# Side-chain substitutions in a minibinder against a Devosia DUF6894 protein

The target is a DUF6894 domain-containing protein from Devosia.

Target sequence: MRYYFDIFDGTGWARDDIGVECASDQQARYQAVLALTELARDLLPPDGSTKELNIRVRLHEELAFSVRLSFDTSAGPALVDPSVMR

Starting binder sequence: SPVTEEEAREMIKLRMILALLNYIAERFRELTIEMGGDKDAAEARIDLKRRIRKIVNKGAPVKDLVEEAKELLKEAEEKLKEIEEVYRAMQ

Predicted complex (target, then binder):
């Protein structure tokens, strides 16, 4: 089956008009996850800011599944100053 | 298909990078218009489209094409940033 791998890098969707032959939905998903993780080191902003990468995989002109990779460098919830704890 | 798992993965990577490159080429077209016919943005688009076509038509192993496309993406992103900074200064 021919699967199409659209990518979103935080600003817009880049459409794949060529596609890749994969044996099954499971193989397409597995390879898309590996492809995205391998590209992540090249696609993440060099300043370490928060980023989300998203792949939408289409089969027969319909969404089959999506894969999201979130890179979050934000601080956690605000820490309570120890001096204000009871 | 006799395509290996690694080959399928590299092909998927190439599709994603080529899609991103075409998106940047379209951004150069938009900047050309927004900047009143800017020649630098117009030439950047022409050069990028030519280099994308060269990669697509090259009969090299897919892993080598992925590396070439990643290098081109880095260059295209740097050029886009430069032109966007000029545009911002015009505002």
């Amino acid at each position: 089956m021919r699967y199409y791998f659209d990518i979103f890098d935080g600003t817009g969707w880049a459409r794949d008009d060529i596609g890749v032959e994969c044996a099954s939905d499971q193989q397409a998903r597995y390879q898309a996850v590996l492809a995205l993780t391998e590209l992540a080191r090249d696609l993440l902003p060099p300043d370490g800011s928060t980023k989300e990468l998203n792949i939408r995989v289409r089969l027969h002109e319909e969404l089959a599944f999506s894969v999201r990779l979130s890179f979050d460098t934000s601080a956690g919830p605000a820490l309570v100053d120890p001096s204000v704890m009871r | 298909s006799p395509v290996t798992e690694e080959e399928a993965r590299e092909m998927i990577k190439l599709r994603m990078i080529l899609a991103l490159l075409n998106y940047i080429a379209e951004r150069f077209r938009e900047l050309t218009i927004e900047m009143g016919g800017d020649k630098d943005a117009a030439e950047a688009r022409i050069d990028l489209k030519r280099r994308i076509r060269k990669i697509v038509n090259k009969g090299a192993p897919v892993k080598d094409l992925v590396e070439e496309a990643k290098e081109l993406l880095k260059e295209a992103e740097e050029k886009l940033k430069e032109i966007e900074e000029v545009y911002r200064a015009m505002q």

All structures and effects described here are computed rather than measured, each outcome reflecting how a structure prediction model rates the interface.

## 1. Arg15Gln

Arg15, in the binder's first helix, lies against target Asp16. Replacing it with glutamine is predicted to be harmless but no help, so the starting design remains the running best. Gln15 rests on target Ile18 and Val20 instead, and one set of contacts may simply compensate for the other.

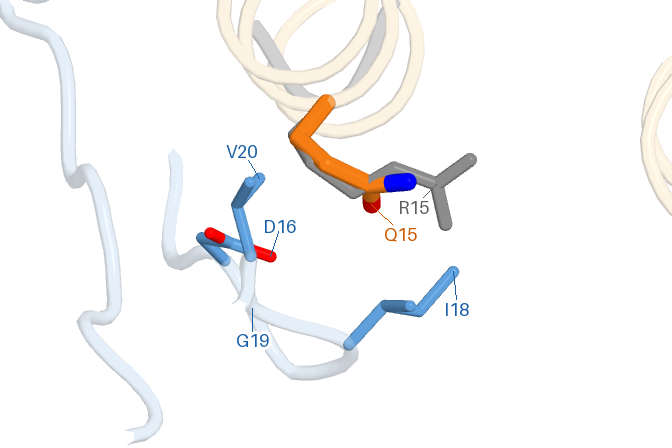
Arg15Gln beside target Asp16, Ile18 and Val20, with the old side chain gray, the new one orange and target residues blue. The close-ups each come from a single predicted structure, whose polar contacts are dashed; the text counts only contacts that most of the models share.

## 2. Ala19Asn

One turn along the helix, binder Ala19 only grazes target Ala14. With asparagine here the modelled interface improves, and the variant becomes the running best. Asn19 hydrogen-bonds to the backbone of target Phe5, a strand residue, and touches Asp16. Its amide probably helps by satisfying a backbone group that a methyl cannot.

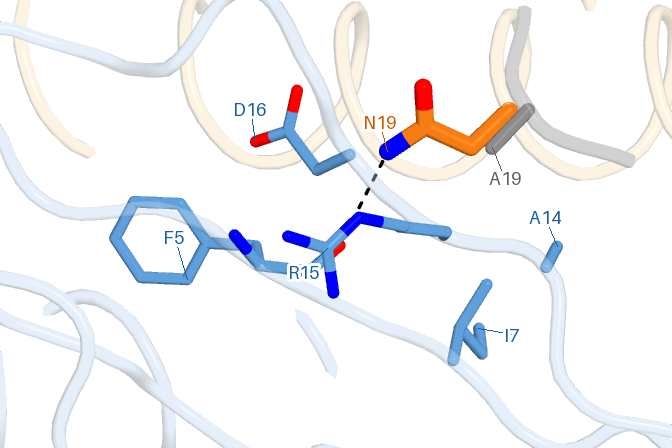
Ala19Asn with target Phe5, Ala14 and Asp16.

## 3. Glu77Arg

Glu77, in the binder's third helix, has no lasting contact with the target. Arginine is predicted to strengthen binding and joins Asn19 in the running best. It forms a salt bridge with target Asp9, lies against Leu43 and hydrogen-bonds to the backbone of Asp42, Leu43 and Leu44. A target helix ends here, and its free carbonyls, together with the nearby acid, plausibly favor a positive side chain.

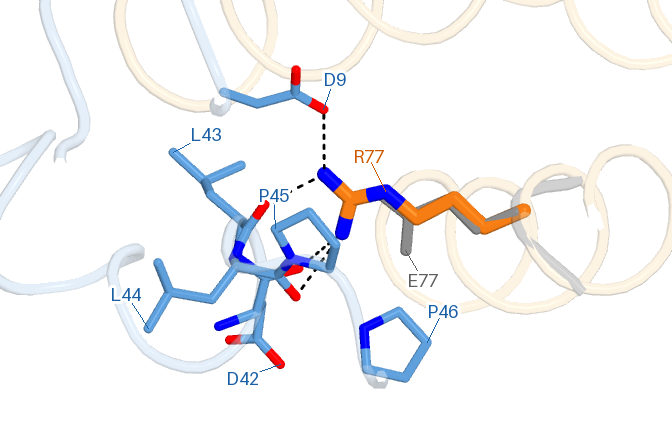
Glu77Arg with target Asp9, Asp42, Leu43 and Leu44.

## 4. Ala8Ser/Met16Tyr/Tyr23Ser

Along the first helix, binder Ala8 touches target Gln27 and Gln31, and binder Met16 meets target Ile7, Ala35 and Ile55. Binder Tyr23 covers the target's Gly12–Ala14 loop and hydrogen-bonds to its Thr11 backbone. The combination is predicted to be very harmful and is dropped.

Tyr16 reaches additional target leucines and the Asn54 backbone, but Ser8 makes little contact and Ser23 shifts to target Asp9. Lost loop packing may outweigh the gains, although the three effects cannot be separated.

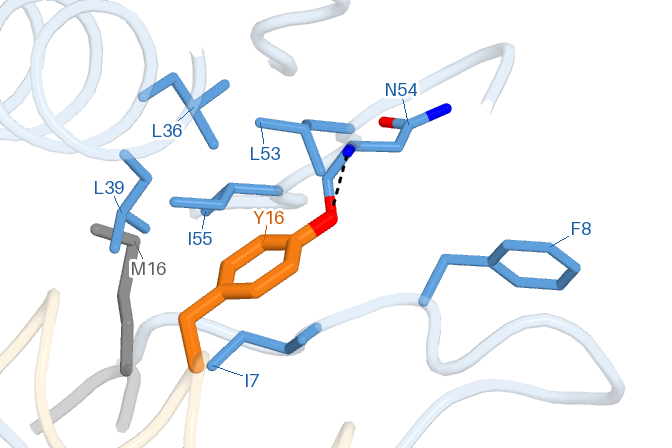
Met16Tyr among target Ile7, Leu36, Leu39, Leu53, Asn54 and Ile55.

## 5. Glu5Ser/Arg9Gly/Leu73Ile

Binder Glu5 hydrogen-bonds to target Gln27 and Gln31. Binder Arg9 runs along target Gln31, Leu34 and Ala35 to a salt bridge with Glu38, while Leu73, in the binder's third helix, brushes target Asp42 and Leu43. The modelled interface deteriorates, and the variant is set aside. Ser5 still bonds to target Gln31 and Ile73 stays marginal, but Gly9 loses nearly every contact. Glycine may also loosen the helix, making it the likeliest cause.

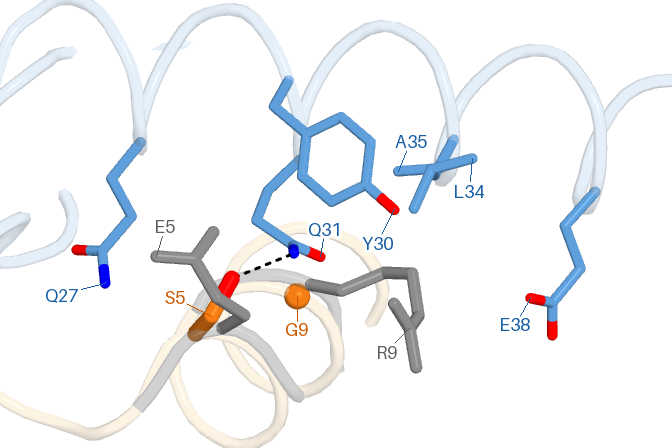
Glu5Ser and Arg9Gly facing target Gln27, Gln31, Leu34, Ala35 and Glu38.

## 6. Leu20Phe

Leu20, in the binder's first helix, sits against target Ile7 and Asp9. Phenylalanine is predicted to weaken binding greatly, so leucine stays. The ring touches Asp9 but not Ile7, and the binder's N-terminus loses hydrogen bonds to target Gln27. A rigid ring may fit this site poorly enough to shift the helix.

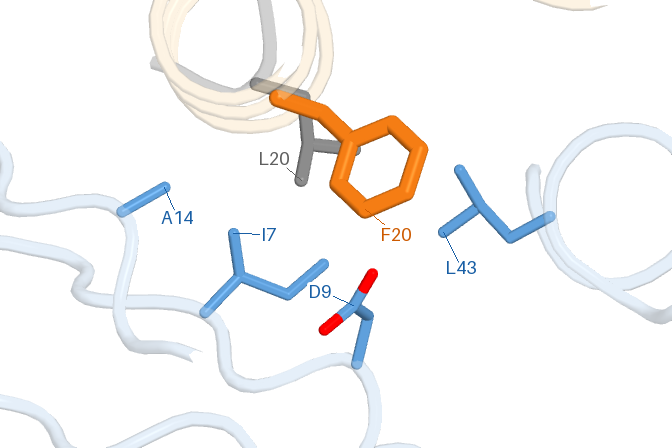
Leu20Phe with target Ile7, Asp9, Ala14 and Leu43.

## 7. Arg9Pro/Tyr23Arg/Arg77Tyr

Binder Arg9 and Arg77 pair with target Glu38 and Asp9, respectively, and binder Tyr23 lies on the target's Gly12–Ala14 loop. By the model, this variant is far less likely to bind, and it is not kept. Pro9 touches only target Gln31, and Tyr77 offers target Asp9 a hydrogen bond in place of a salt bridge. Arg23 now pairs with that acid but leaves target Trp13. These losses and proline's distortion of a helix could all contribute.

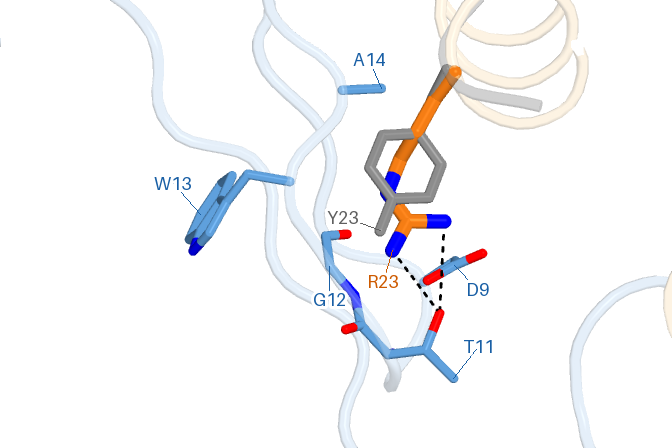
Tyr23Arg with target Asp9 and the Thr11–Ala14 loop.

## 8. Tyr23Asp

Here binder Tyr23, which contacts target Thr11 through Ala14, changes alone. The modelled interface deteriorates sharply, and tyrosine is retained. Of those target contacts, Asp23 keeps only Ala14. The loop probably needs a broad surface to rest on, and a carboxylate may also be unwelcome near target Asp9.

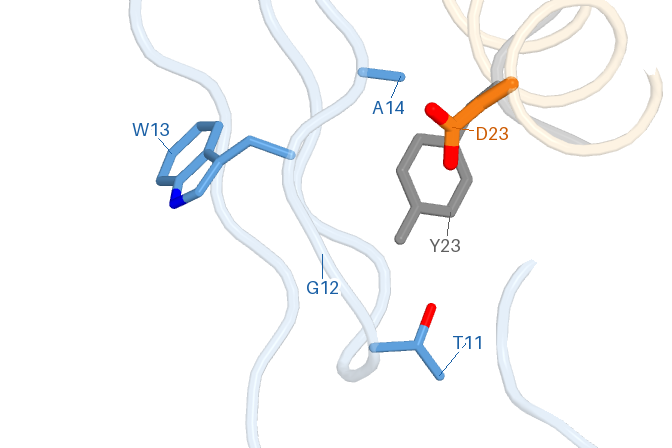
Tyr23Asp beside target Thr11, Gly12, Trp13 and Ala14.

## 9. Lys13Ile

Lys13, in the binder's first helix, lies across target Ala35 and Leu39 and pairs with Glu38. Isoleucine is predicted to be very harmful and is discarded. It touches target Ala35 and Glu38 but loses the salt bridge and Leu39. Lysine seems to suit this helix face by offering both a nonpolar stem and a charged tip; a new pairing of binder Lys70 with Glu38 does not make up the loss.

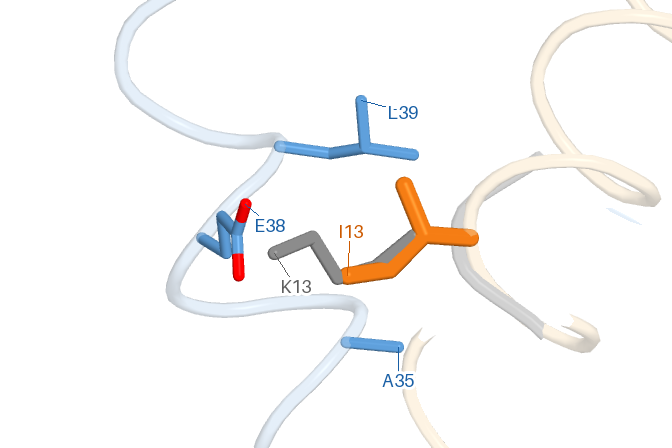
Lys13Ile facing target Ala35, Glu38 and Leu39.

## 10. Leu20Trp

Tryptophan replaces binder Leu20, the neighbor of target Ile7 and Asp9. Predicted binding is much weaker, leaving the running best unchanged. Trp20 hydrogen-bonds to Asp9 and reaches target Leu44 and Leu53, yet gives up Ile7, as phenylalanine does. Both results suggest that a close fit on the strand matters more than extra contacts.

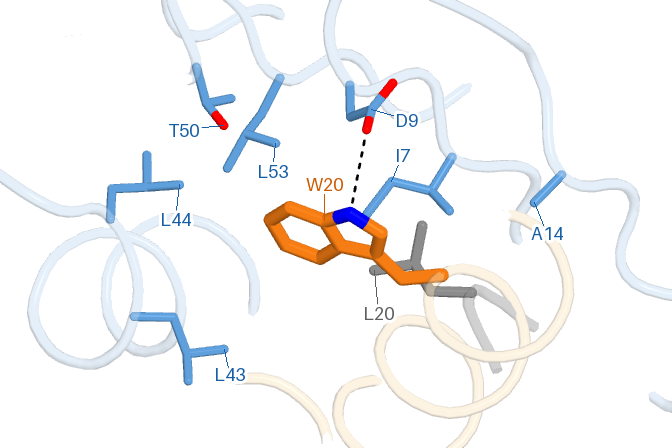
Leu20Trp with target Ile7, Asp9, Leu44 and Leu53.

## 11. Lys70Trp

From the binder's third helix, Lys70 touches target Leu39 and forms a salt bridge with Asp42. The substitution is predicted to be harmful and is not carried forward. Trp70 leans on target Asp42 and Leu43, while binder Arg77 loses contacts with both. The ring probably costs a charge pair and disturbs the arginine too.

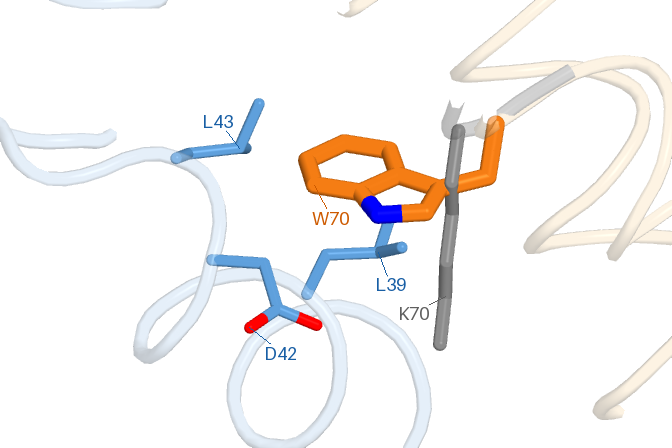
Lys70Trp beside target Leu39, Asp42 and Leu43.

## 12. Arg9Ile/Ile12Met/Tyr23Asn

Binder Ile12 nestles among target Phe5, Val20, Gln31, Ala32 and Ala35. On the same helix, binder Arg9 pairs with target Glu38, and binder Tyr23 covers the target loop. The model finds this variant less likely to bind, and it is dropped. Ile9 has no salt bridge, Met12 misses target Val20 and Ala32, and Asn23 covers less of the loop, though it bonds to the target's Trp13 backbone. Any of these losses might be responsible.

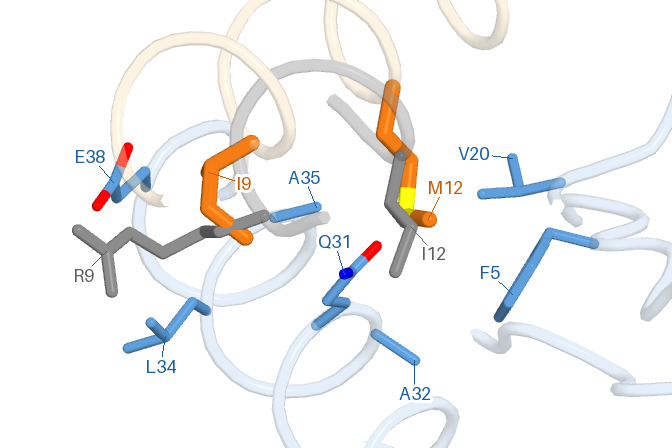
Ile12Met and Arg9Ile with target Phe5, Val20, Gln31, Ala35 and Glu38.

## 13. Ile33Asp

Ile33 lies far along the binder's first helix and has no consistent target partner. Aspartate is predicted to be harmless, and with no gain the running best stands. Asp33 also stays clear of the target, which presumably explains why so different a side chain is tolerated.

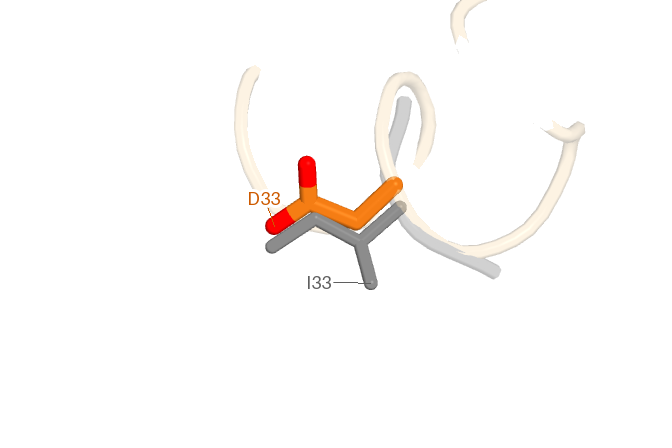
Ile33Asp, with no target residue near enough to draw.

## 14. Ala8Leu/Met16Leu/Tyr87Ala

Binder Ala8 touches target Gln27 and Gln31, and binder Met16 meets target Ile7, Ala35 and Ile55. Tyr87, in the binder's third helix, lies off the interface. Together the substitutions are predicted to be helpful, and all three enter the running best.

Leu8 adds target Cys22, while Leu16 keeps target Ile7 and Ile55 and trades Ala35 for Leu39. Better nonpolar packing is a plausible reason, but no single substitution can be credited. The binder's N-terminal backbone bonds to target Gln27 disappear, so they appear dispensable.

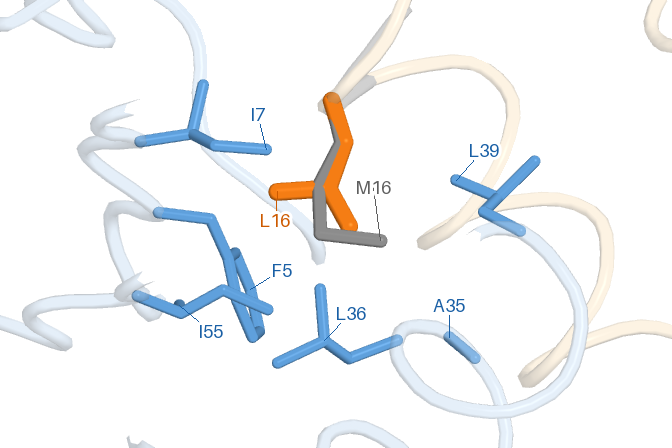
Met16Leu among target Ile7, Ala35, Leu39 and Ile55.

## 15. Arg9Ala/Leu16Ala/Ile17Asn

Binder Arg9 pairs with target Glu38, binder Leu16 meets target Ile7, Leu39 and Ile55, and binder Ile17 also touches Leu39. The variant is predicted to weaken binding severely and is rejected. Ala9 makes just a backbone hydrogen bond to target Gln31, Ala16 reaches only Ile7, and Asn17 scarcely meets Leu39. Thinner nonpolar packing and the lost salt bridge probably act together.

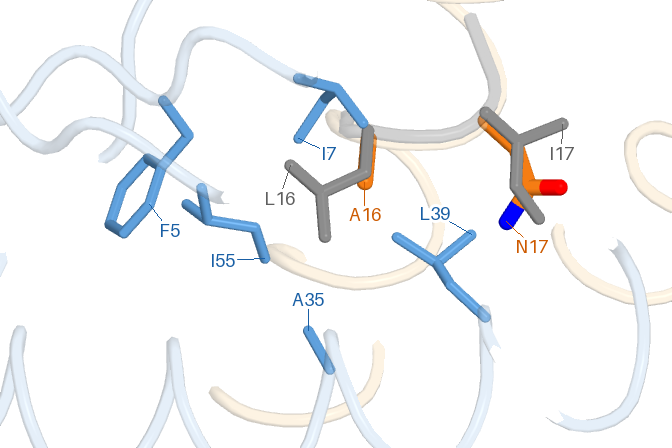
Leu16Ala and Ile17Asn with target Ile7, Leu39 and Ile55.

## 16. Tyr23Phe

In the running best, binder Tyr23 rests on target Gly12, Trp13 and Ala14, no longer bonding to Thr11. Removing its hydroxyl leaves the modelled interface about as good, and tyrosine stays. Phe23 holds the same loop contacts and adds target Asp9. Set beside Tyr23Asp, this suggests that the ring does the work.

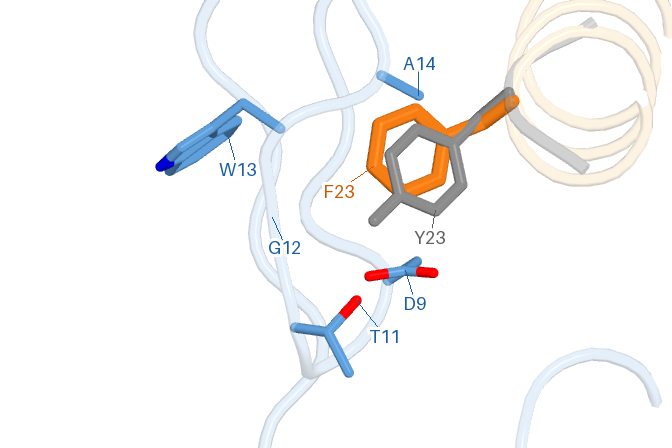
Tyr23Phe with target Asp9, Gly12, Trp13 and Ala14.

## 17. Ile12Ala/Arg15Ser/Tyr23Trp

Binder Ile12 contacts target Phe5, Val20, Gln31 and Ala35, binder Arg15 spans target Asp16, Ile18 and Val20, and binder Tyr23 covers the loop. The modelled interface deteriorates greatly, and none of the substitutions is kept. Ala12 retains only target Gln31, Ser15 only hydrogen-bonds to target Asp16, and Trp23 gains target Asp9 and Thr11 but leaves Trp13. A cavity at binder position 12 is a plausible cause, though not an isolated one.

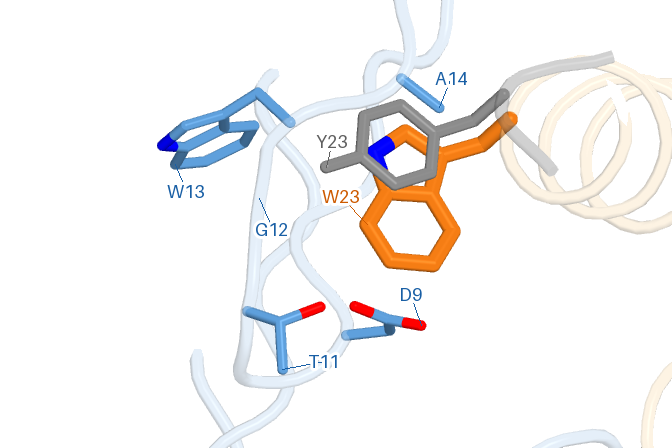
Tyr23Trp beside target Asp9 and the Thr11–Ala14 loop.

## 18. Met90Arg

Met90, near the end of the binder's third helix, makes no persistent target contact. Arginine is predicted to be neutral and is not adopted. It finds no partner either, suggesting that added positive charge helps only where it can reach a complementary group.

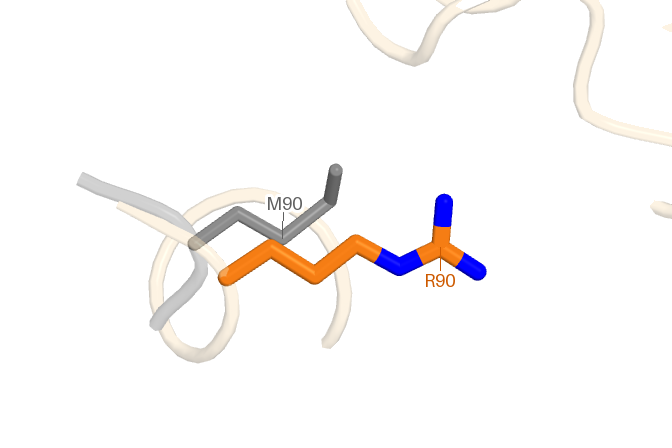
Met90Arg, with no target residue within drawing distance.

## 19. Lys13Glu/Tyr23Phe/Lys70Met

Binder Lys13 and Lys70 form salt bridges with target Glu38 and Asp42, respectively, while binder Tyr23 rests on the loop. By the model, the variant is less likely to bind, so the running best holds. Glu13 puts a like charge beside Glu38, Met70 touches Asp42 without pairing, and binder Arg9 loses its salt bridge too. Phe23 keeps the loop contacts and is tolerated alone, so the lysine replacements are the likely cause.

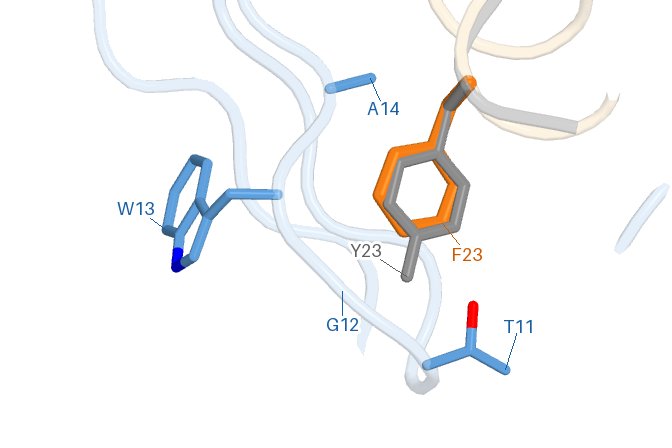
Tyr23Phe with target Thr11, Gly12, Trp13 and Ala14.

## What the target wants from a binder

The best design overall is variant 14, which carries Ala8Leu/Met16Leu/Ala19Asn/Glu77Arg/Tyr87Ala. By the model it is far more likely to bind than the starting design, and its interface is predicted with confidence.

Final binder sequence: SPVTEEELREMIKLRLILNLLNYIAERFRELTIEMGGDKDAAEARIDLKRRIRKIVNKGAPVKDLVEEAKELLKEAREKLKEIEEVARAMQ

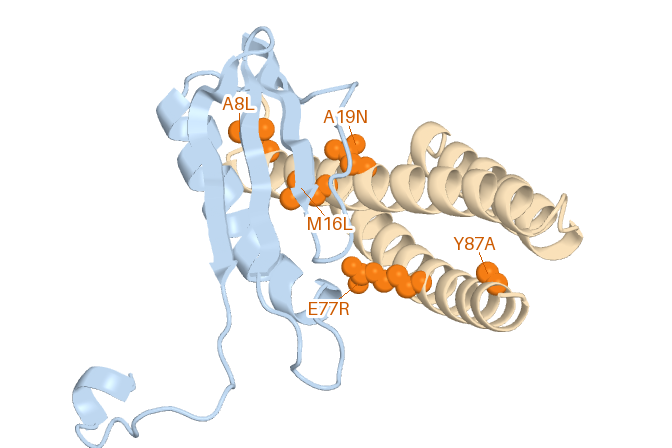
The final complex, with the target pale blue, the binder pale orange and side chains that differ from the start as orange spheres.

The predictions favor a first helix with an aliphatic face set against the target's strands and helix: binder Leu8, Ile12, Leu16, Ile17 and Leu20. Of these, only position 20 is tested alone. The same helix is best served by asparagine at 19, bonding to the backbone of target Phe5, and by tyrosine or phenylalanine at 23, covering the target's Gly12–Ala14 loop.

Around this core, the predictions favor long, positive side chains facing the target's acids. Binder Arg9 and Lys13 meet target Glu38, binder Lys70 meets target Asp42, and binder Arg77 links target Asp9 with the backbone at the end of the target helix. Binder positions 33 and 90 tolerate the changes tried, and position 15 accepts glutamine.

The predictions argue against aromatic rings at binder position 20, aspartate at 23, and giving up the lysine at 13 or 70. With less certainty, because the evidence comes from combined substitutions, they also disfavor other polar replacements for the ring at 23, alanine at 12 or 16, and loss of the arginine at 9.